# Design review: a minibinder for UPF0212 protein Mbur_0968

The target was UPF0212 protein Mbur_0968 from Methanococcoides burtonii.

Target sequence: MTNYHVTLEAAWLVRDVETADDAIGVAISEAGKRLNPKKLDFVEVDVGTTYCPACSEPFGSVFIAANTALVGLVLEMKVFDAESDEHASRIAKSVIGKALTDVPLNVVDVEEFD

Starting binder sequence: PPHLINVNFVRVDFGTIRLGFKLQVLKERRASEETLEKHLGAIQSLLDTAKNARAKNQELKQAVIDLLEILVERAKKQIRARQ

Predicted structure:
Amino acid sequence: MTNYHVTLEAAWLVRDVETADDAIGVAISEAGKRLNPKKLDFVEVDVGTTYCPACSEPFGSVFIAANTALVGLVLEMKVFDAESDEHASRIAKSVIGKALTDVPLNVVDVEEFD
Amino acid sequence: PPHLINVNFVRVDFGTIRLGFKLQVLKERRASEETLEKHLGAIQSLLDTAKNARAKNQELKQAVIDLLEILVERAKKQIRARQ
Repeated sequence: MTNYHVTLEAAWLVRDVETADDAIGVAISEAGKRLNPKKLDFVEVDVGTTYCPACSEPFGSVFIAANTALVGLVLEMKVFDAESDEHASRIAKSVIGKALTDVPLNVVDVEEFD
Repeated sequence: PPHLINVNFVRVDFGTIRLGFKLQVLKERRASEETLEKHLGAIQSLLDTAKNARAKNQELKQAVIDLLEILVERAKKQIRARQ
């Protein structure tokens, strides 16, 4: 039995926004609102990062056109006393997926801690 | 309706974000027509994947398709500017 830090990506659609920064804020707020009533406030939510291929400057994972934005969120949680990294991955995806129904999710990293 | 395929739709979504960002960089750097054509091909391939994907969230699927179609047109515009 080992503890795992699990990282997921989620795809978030935001309508009626004019800027990438507003879209990011809306996406984070909406995800937090869906997680909080399920007592999942230990799940960390942030925007994912894209790096400029020319200058290596980080940018938020957001694409906006025609007042519609697609935001790439990163969700992180700890899973305690799992049997394996595959088991931890299934637990995290199940826990978050129940709160974020119809949101595409993917586990992108699973790391042991302690 | 065409034959739908099972894909991890989150990869399509993040791919859309990445291809959109890269097109902006290629435009800013005044990339060659050849480089832009390769990028257009990548955008079109992802658009085809999105159109054929089985997805539970049809609103998201349609939004991604619409955004990718905008990217196709933007890429074509940049290619024409190089000709």

Every structure and every effect on binding described here came from computation, and none was measured in an experiment.

## The target's Leu70 and Phe63 surface and the loop around Cys52

The first mutant carried Asp13→Ile in the binder's helix 1 and was predicted to leave binding about the same. Aspartate had rested against the target's Ala11 and Leu70, and isoleucine kept both while also reaching Pro104. Other contacts came and went, including the loss of a hydrogen bond from binder Asn57 to the backbone of target Asp102, which may have offset any hydrophobic gain. The starting design remained the parent sequence, the best design so far and the basis for the next mutant.

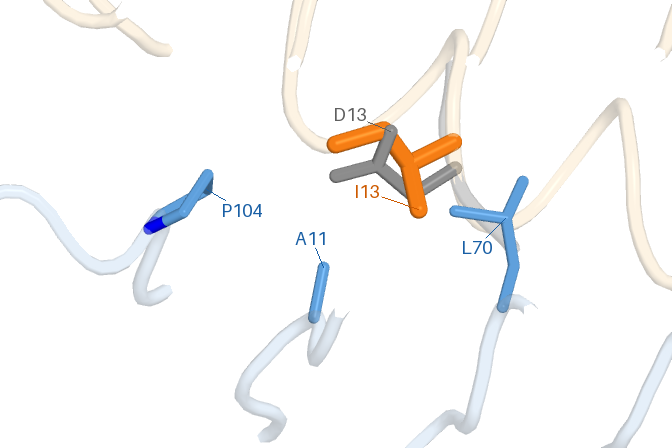
Binder Asp13→Ile beside target Ala11, Leu70 and Pro104, with the old side chain in gray, the new one in orange and target residues in blue. In every panel, a dashed line is a polar contact in that particular model; the discussion ignores those that don't recur across predictions.

Leu71→Tyr, in the binder's helix 3, was predicted to diminish binding greatly. Leucine had packed against the target's Phe63, whereas tyrosine only grazed Phe63 and Ile64. The longer, hydroxyl-tipped ring probably could not fit where the branched aliphatic side chain had, and leucine was retained.

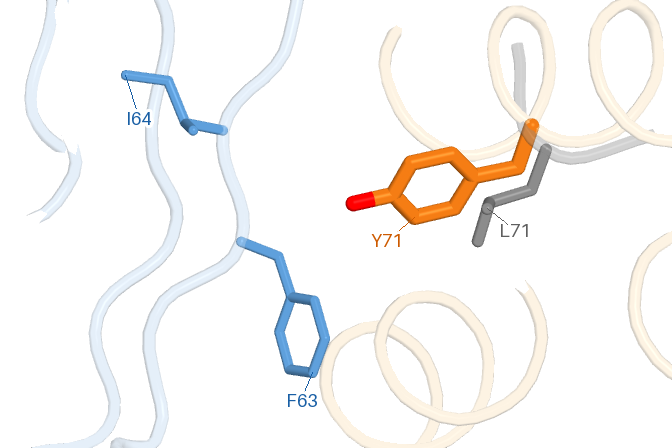
Binder Leu71→Tyr with target Phe63 and Ile64.

The next mutant combined Asp13→Val and Phe21→His in helix 1 with Leu67→Lys in helix 3, and it was predicted to diminish binding. Valine met the target's Phe63 and Leu70 but left Ala11. Histidine kept target Cys52 and Phe59 while giving up Thr50 and Pro53, and lysine kept Phe63 but lost Ala65. The binder also shifted on the target, so no single substitution could be blamed, and the set was dropped.

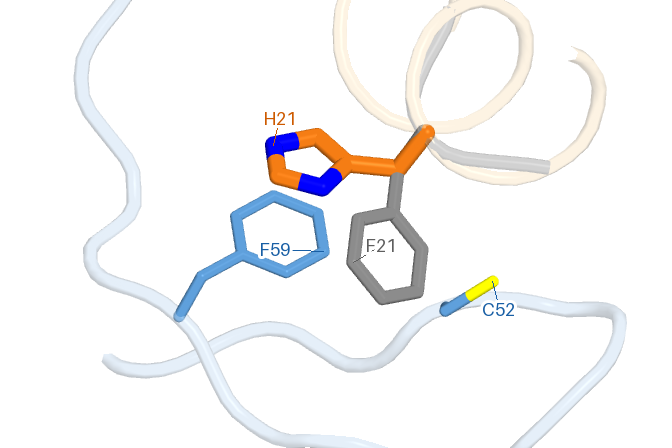
Binder Phe21→His near target Cys52 and Phe59, with the old binder laid onto the new pose.

On its own, Phe21→His was predicted to boost binding. Phenylalanine had covered the target's Thr50, Cys52, Pro53 and Phe59, and histidine again touched only Cys52 and Phe59. Its neighbors gained, however: binder Ile17 reached target Phe59 and Phe63, and binder Arg18 reached target Pro53. The smaller ring may have let helix 1 settle more closely. His21 entered the parent sequence, and the preceding loss evidently involved at least one of the other two substitutions.

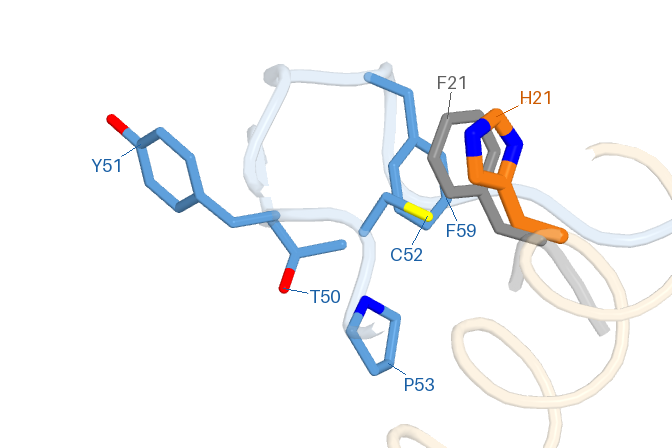
Binder Phe21→His among target Thr50, Tyr51, Cys52, Pro53 and Phe59.

For Leu67→Ser in helix 3, the prediction was a slight boost in binding. Serine kept leucine's contact with target Phe63 and lost the one with Ala65. Meanwhile, binder Val10, Phe14 and Ile17 picked up target Glu9, Ser61 and Val71, respectively. Trimming a side chain again seemed to help others find their places, and Ser67 was carried forward.

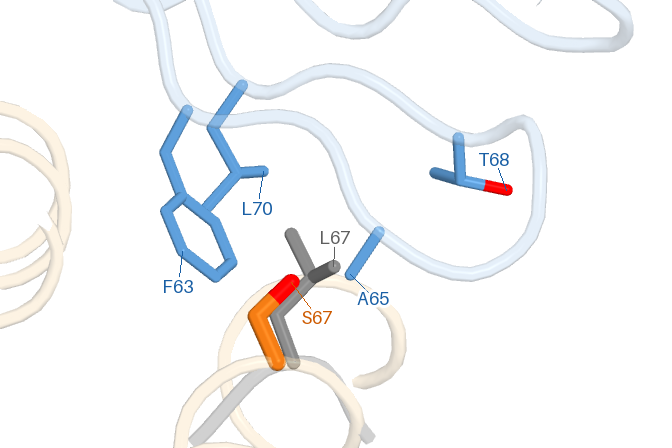
Binder Leu67→Ser with target Phe63, Ala65, Thr68 and Leu70.

## The target's strands from Glu9 to Arg15 and around Ser61

Val10→Trp in helix 1 had little predicted effect on binding. Valine had lain against the target's Glu9, Pro104, Leu105 and Asn106. Tryptophan added a hydrogen bond to Glu9 but lost Leu105, and binder Phe14 and Ile17 gave up their recent contacts with target Ser61 and Val71. The trade appeared even, and valine stayed.

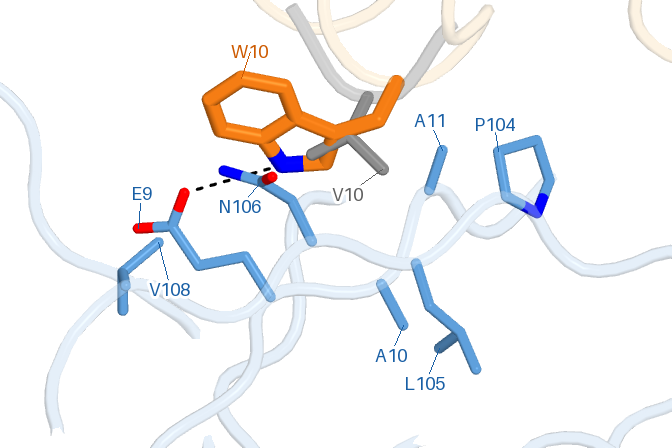
Binder Val10→Trp with nearby target residues including Glu9, Pro104, Leu105 and Asn106.

One helical turn along, Phe14→Arg was predicted to diminish binding severely. The phenyl ring had lain over the target's Glu9, Ser61 and Gly72. With arginine, the binder could not be placed reliably, so there were no new contacts to interpret. A glycine in a strand leaves a shallow, flat patch that an aromatic ring can cover, and a flexible, charged side chain was probably a poor replacement even with Glu9 nearby. Phe14 was kept.

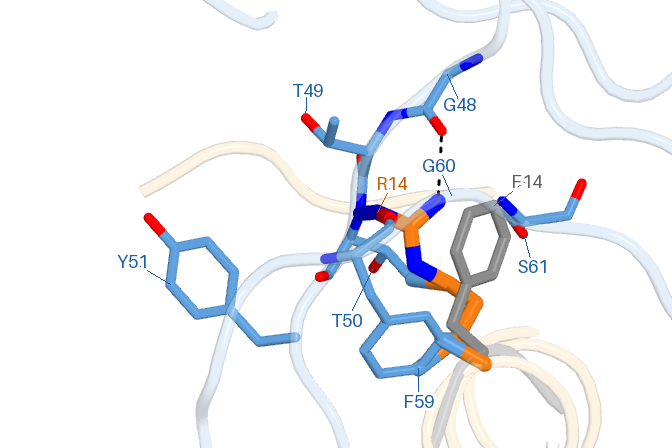
Binder Phe14→Arg with target residues including Thr50, Tyr51, Phe59 and Ser61, with the old binder laid onto the new pose.

Predicted binding held steady with Glu59→Asp in helix 3. Glutamate had touched the target's Leu13 and Arg15 and formed a salt bridge with the arginine, while the shorter aspartate hardly reached either. The bridge may have been worth little, or it may have been balanced by gains elsewhere, including a hydrogen bond from binder Asn8 to target Asn106. The parent sequence was unchanged.

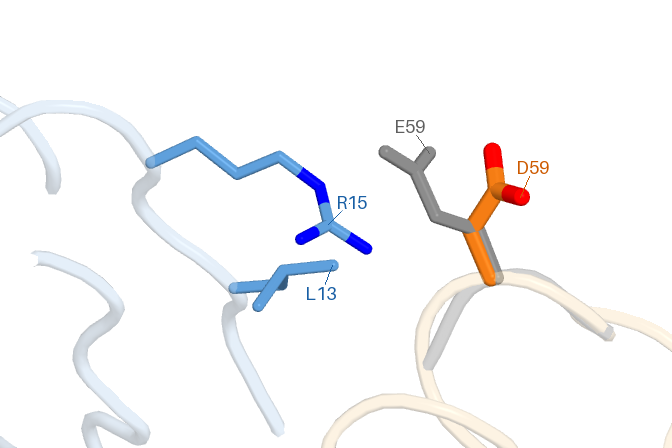
Binder Glu59→Asp opposite target Leu13 and Arg15.

Ile17→Leu in helix 1 was predicted to diminish binding. Isoleucine had nestled among the target's Phe59, Ser61, Val62, Phe63, Leu70 and Val71, and leucine lost Phe59 and Val71. Because the two side chains match in size and are similarly hydrophobic, the result suggested that this site was sensitive to where the chain branched. The substitution was not adopted.

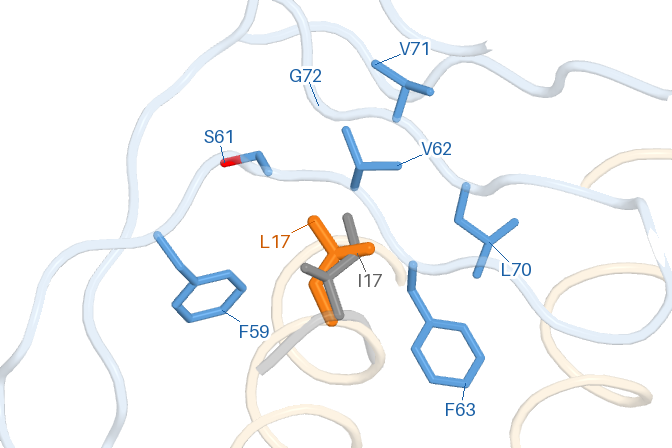
Binder Ile17→Leu among target residues including Phe59, Val62, Phe63, Leu70 and Val71.

At the same position, Ile17→Trp was predicted to diminish binding sharply. The modelled complex was too uncertain for its contacts to be trusted. The indole was most likely too bulky for the space that isoleucine filled between target Phe59, Phe63 and Leu70, and the parent sequence kept Ile17.

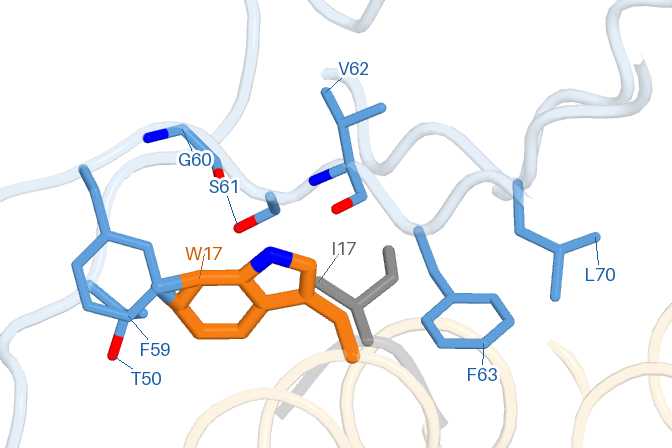
Binder Ile17→Trp with target residues including Phe59, Ser61, Val62, Phe63 and Leu70.

## The target's loops at Pro104 and Pro53

Asn57→Tyr, in the binder loop before helix 3, left predicted binding essentially unchanged. Asparagine's hydrogen bond to the backbone of target Asp102 gave way to tyrosine packing along Asp102, Val103 and Pro104. A polar link and a broader aromatic contact seemed to serve about equally here, and Asn57 remained.

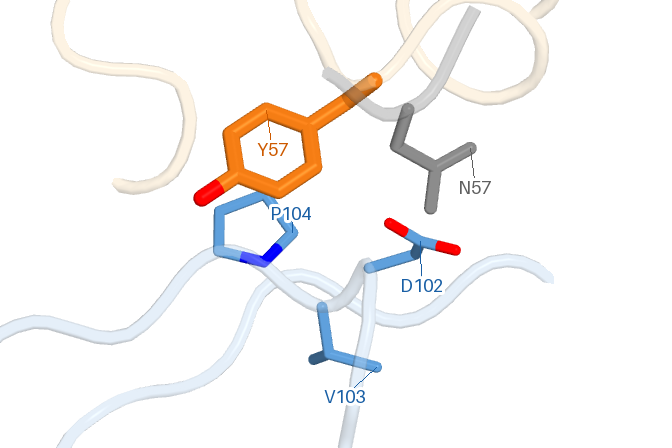
Binder Asn57→Tyr alongside target Asp102, Val103 and Pro104.

Together, Phe9→Tyr and Arg18→Leu in helix 1 and Ser67→Leu in helix 3 were predicted to diminish binding. Tyrosine only brushed target Pro104, on which phenylalanine had rested. Arginine had hydrogen-bonded to target Thr50 and lain against Thr50 and Pro53, whereas its replacement met Pro53 and Phe59 without that bond. The restored Leu67 added target Ala65 and Thr68 to Phe63, but it reversed an earlier, slightly favorable substitution. Any of the three could have contributed, and none was kept.

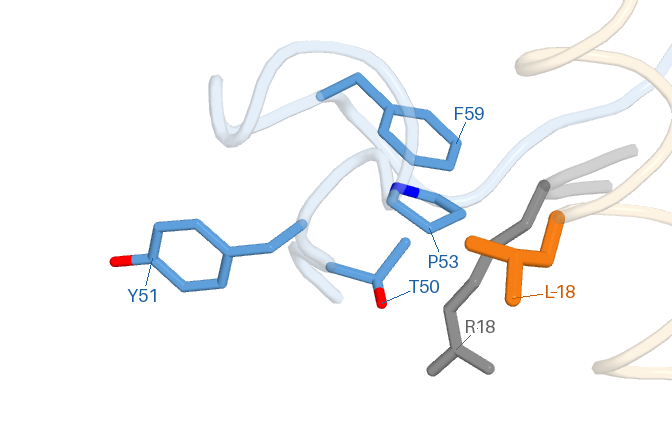
Binder Arg18→Leu with target Thr50, Tyr51, Pro53 and Phe59.

Val25→Trp, farther along helix 1, was predicted to be roughly neutral for binding. Valine had touched the target's Cys52, and tryptophan lay on the loop residues Ala54 and Cys55 instead. This edge of the site apparently had room for a large ring but offered no reward for it, so Val25 stayed.

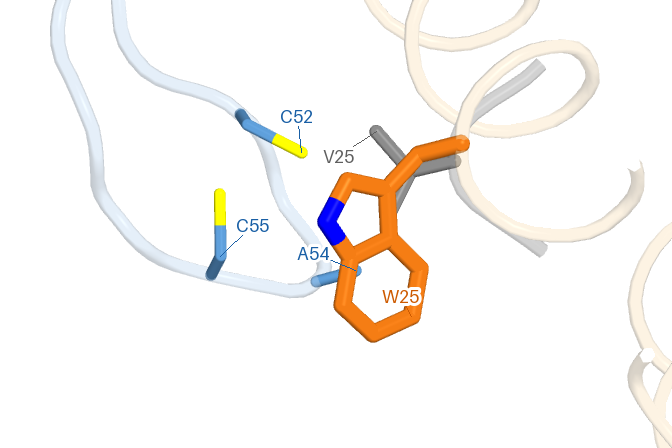
Binder Val25→Trp near target Cys52, Ala54 and Cys55.

A mutant with Phe9→Trp, Asp13→Val and Lys22→Asn, all in helix 1, was predicted to bind about as well as the parent sequence. Tryptophan and valine kept their predecessors' partners, target Pro104 and Ala11. Lysine had rested on target Pro53 and Ala54, while asparagine only skimmed Pro53. Binder Asn8 gained a hydrogen bond to target Asn106, but binder Arg18 lost its bond to target Thr50 and its contact with Pro53, and binder Ile17 lost target Phe59. These changes may have cancelled, and the set was not carried forward.

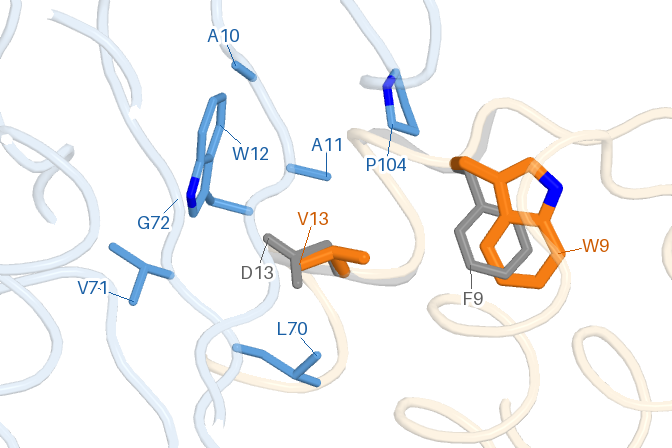
Binder Asp13→Val and Phe9→Trp with target residues including Ala11, Leu70 and Pro104.

Phe9→Trp and Asp13→Val, this time with Lys22→Gly, were predicted to boost binding. Trp9 and Val13 again met target Pro104 and Ala11, and glycine made only glancing contact with target Cys52, Pro53 and Ala54. Binder Asn8 again gained its hydrogen bond, but now Arg18 and Ile17 kept their contacts, and binder Val25 spread onto target Ala54 and Cys55. Binder Val10 and Phe14 did lose target Glu9 and Ser61, respectively.

Only position 22 distinguished this mutant from the previous one, so glycine outperformed asparagine in this background, perhaps because the lack of a side chain let the target loop lie closer. Whether glycine would have helped without its companions was not tested. All three substitutions entered the parent sequence.

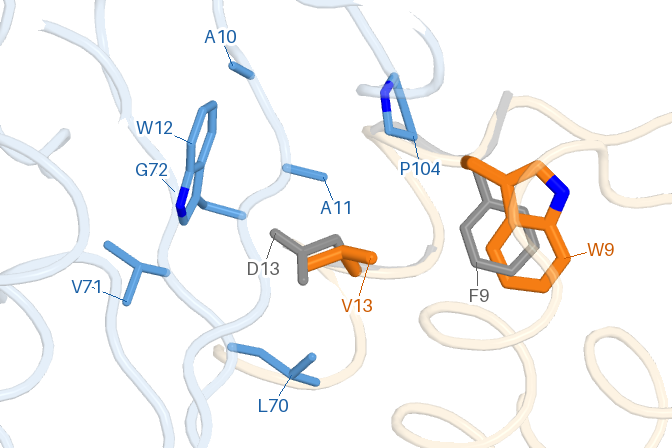
Binder Asp13→Val and Phe9→Trp in the Gly22 mutant, with target residues including Ala11, Leu70 and Pro104.

With Trp9→Met, little change in binding was predicted. Methionine lay against target Pro104 as tryptophan had, although the hydrogen bond from binder Asn8 to target Asn106 disappeared. The proline seemed to accept a nonpolar partner with or without an aromatic ring. The parent sequence kept Trp9.

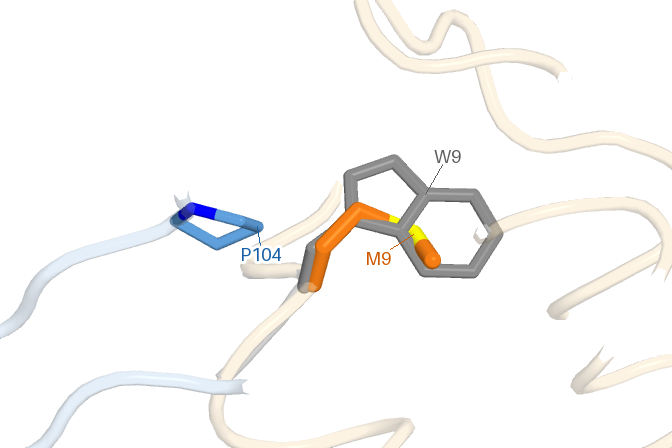
Binder Trp9→Met beside target Pro104.

Arg18→Lys in helix 1 was predicted neither to boost nor to diminish binding appreciably. Lysine still packed against the target's Thr50 and Pro53, but it lacked arginine's hydrogen bond to Thr50 and its contact with Phe59. A new salt bridge between binder Arg29 and target Glu57 may have compensated, or a long basic side chain may simply have been enough. Arg18 was retained.

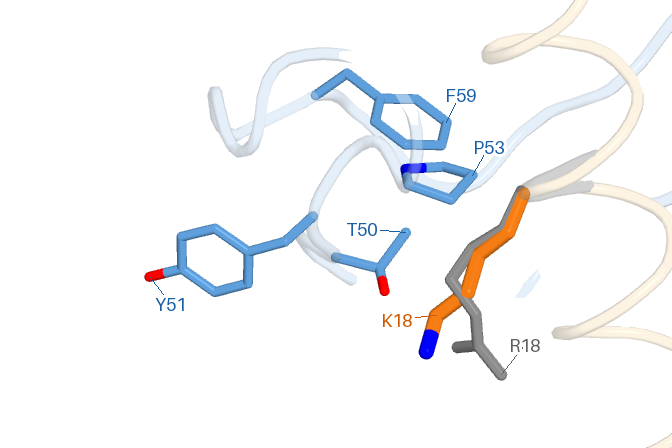
Binder Arg18→Lys with target Thr50, Tyr51, Pro53 and Phe59.

## The interface as a whole

The best design overall carried Phe9→Trp, Asp13→Val, Phe21→His, Lys22→Gly and Leu67→Ser. Together these were predicted to boost binding greatly over the starting design, and the interface was modelled with confidence.

Final binder sequence: PPHLINVNWVRVVFGTIRLGHGLQVLKERRASEETLEKHLGAIQSLLDTAKNARAKNQELKQAVIDSLEILVERAKKQIRARQ

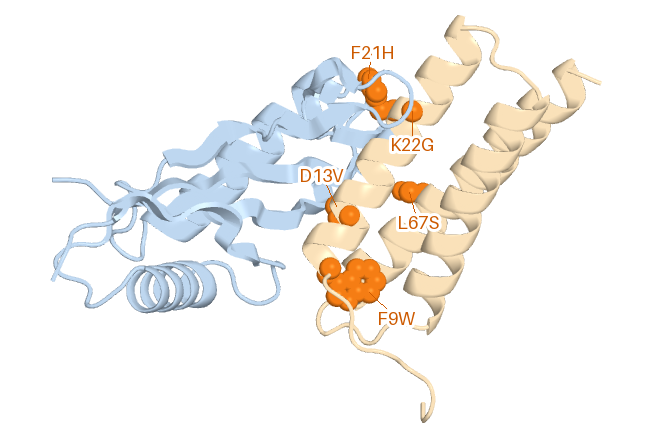
The whole final complex, with the target in pale blue, the binder in pale orange and the side chains that differ from the start as orange spheres.

The predictions favored a binder anchored on the target's strands by closely fitting hydrophobic side chains. Binder position 17 called for isoleucine, set among target Phe59, Val62, Phe63, Leu70 and Val71, where even leucine fell short. Position 14 favored phenylalanine over target Glu9 and Gly72, and position 71 favored leucine against target Phe63. The substitutions most clearly to avoid were a bulky tryptophan at 17, a charged arginine at 14 and a tyrosine at 71.

Around those anchors, the predictions favored smaller side chains: histidine at binder position 21, glycine at 22 in the company of Trp9 and Val13, and, slightly, serine at 67. Each touched less of the target than the residue it replaced, while other binder residues gained contacts. The combinations containing Lys67, or Tyr9 with Leu18 and Leu67, were disfavored, although the losses could not be assigned to single residues.

The remaining positions tested were more tolerant. Tryptophan or methionine served at binder position 9 against target Pro104, and arginine or lysine at 18 against target Thr50 and Pro53. Extra bulk at 10, 25 or 57 brought no predicted gain, nor did isoleucine alone at 13, and the salt bridge from position 59 appeared dispensable. Overall, the predictions favored preserving Phe14, Ile17 and Leu71 and leaving helix 1 room to lie against the target's strands and its Pro53 loop.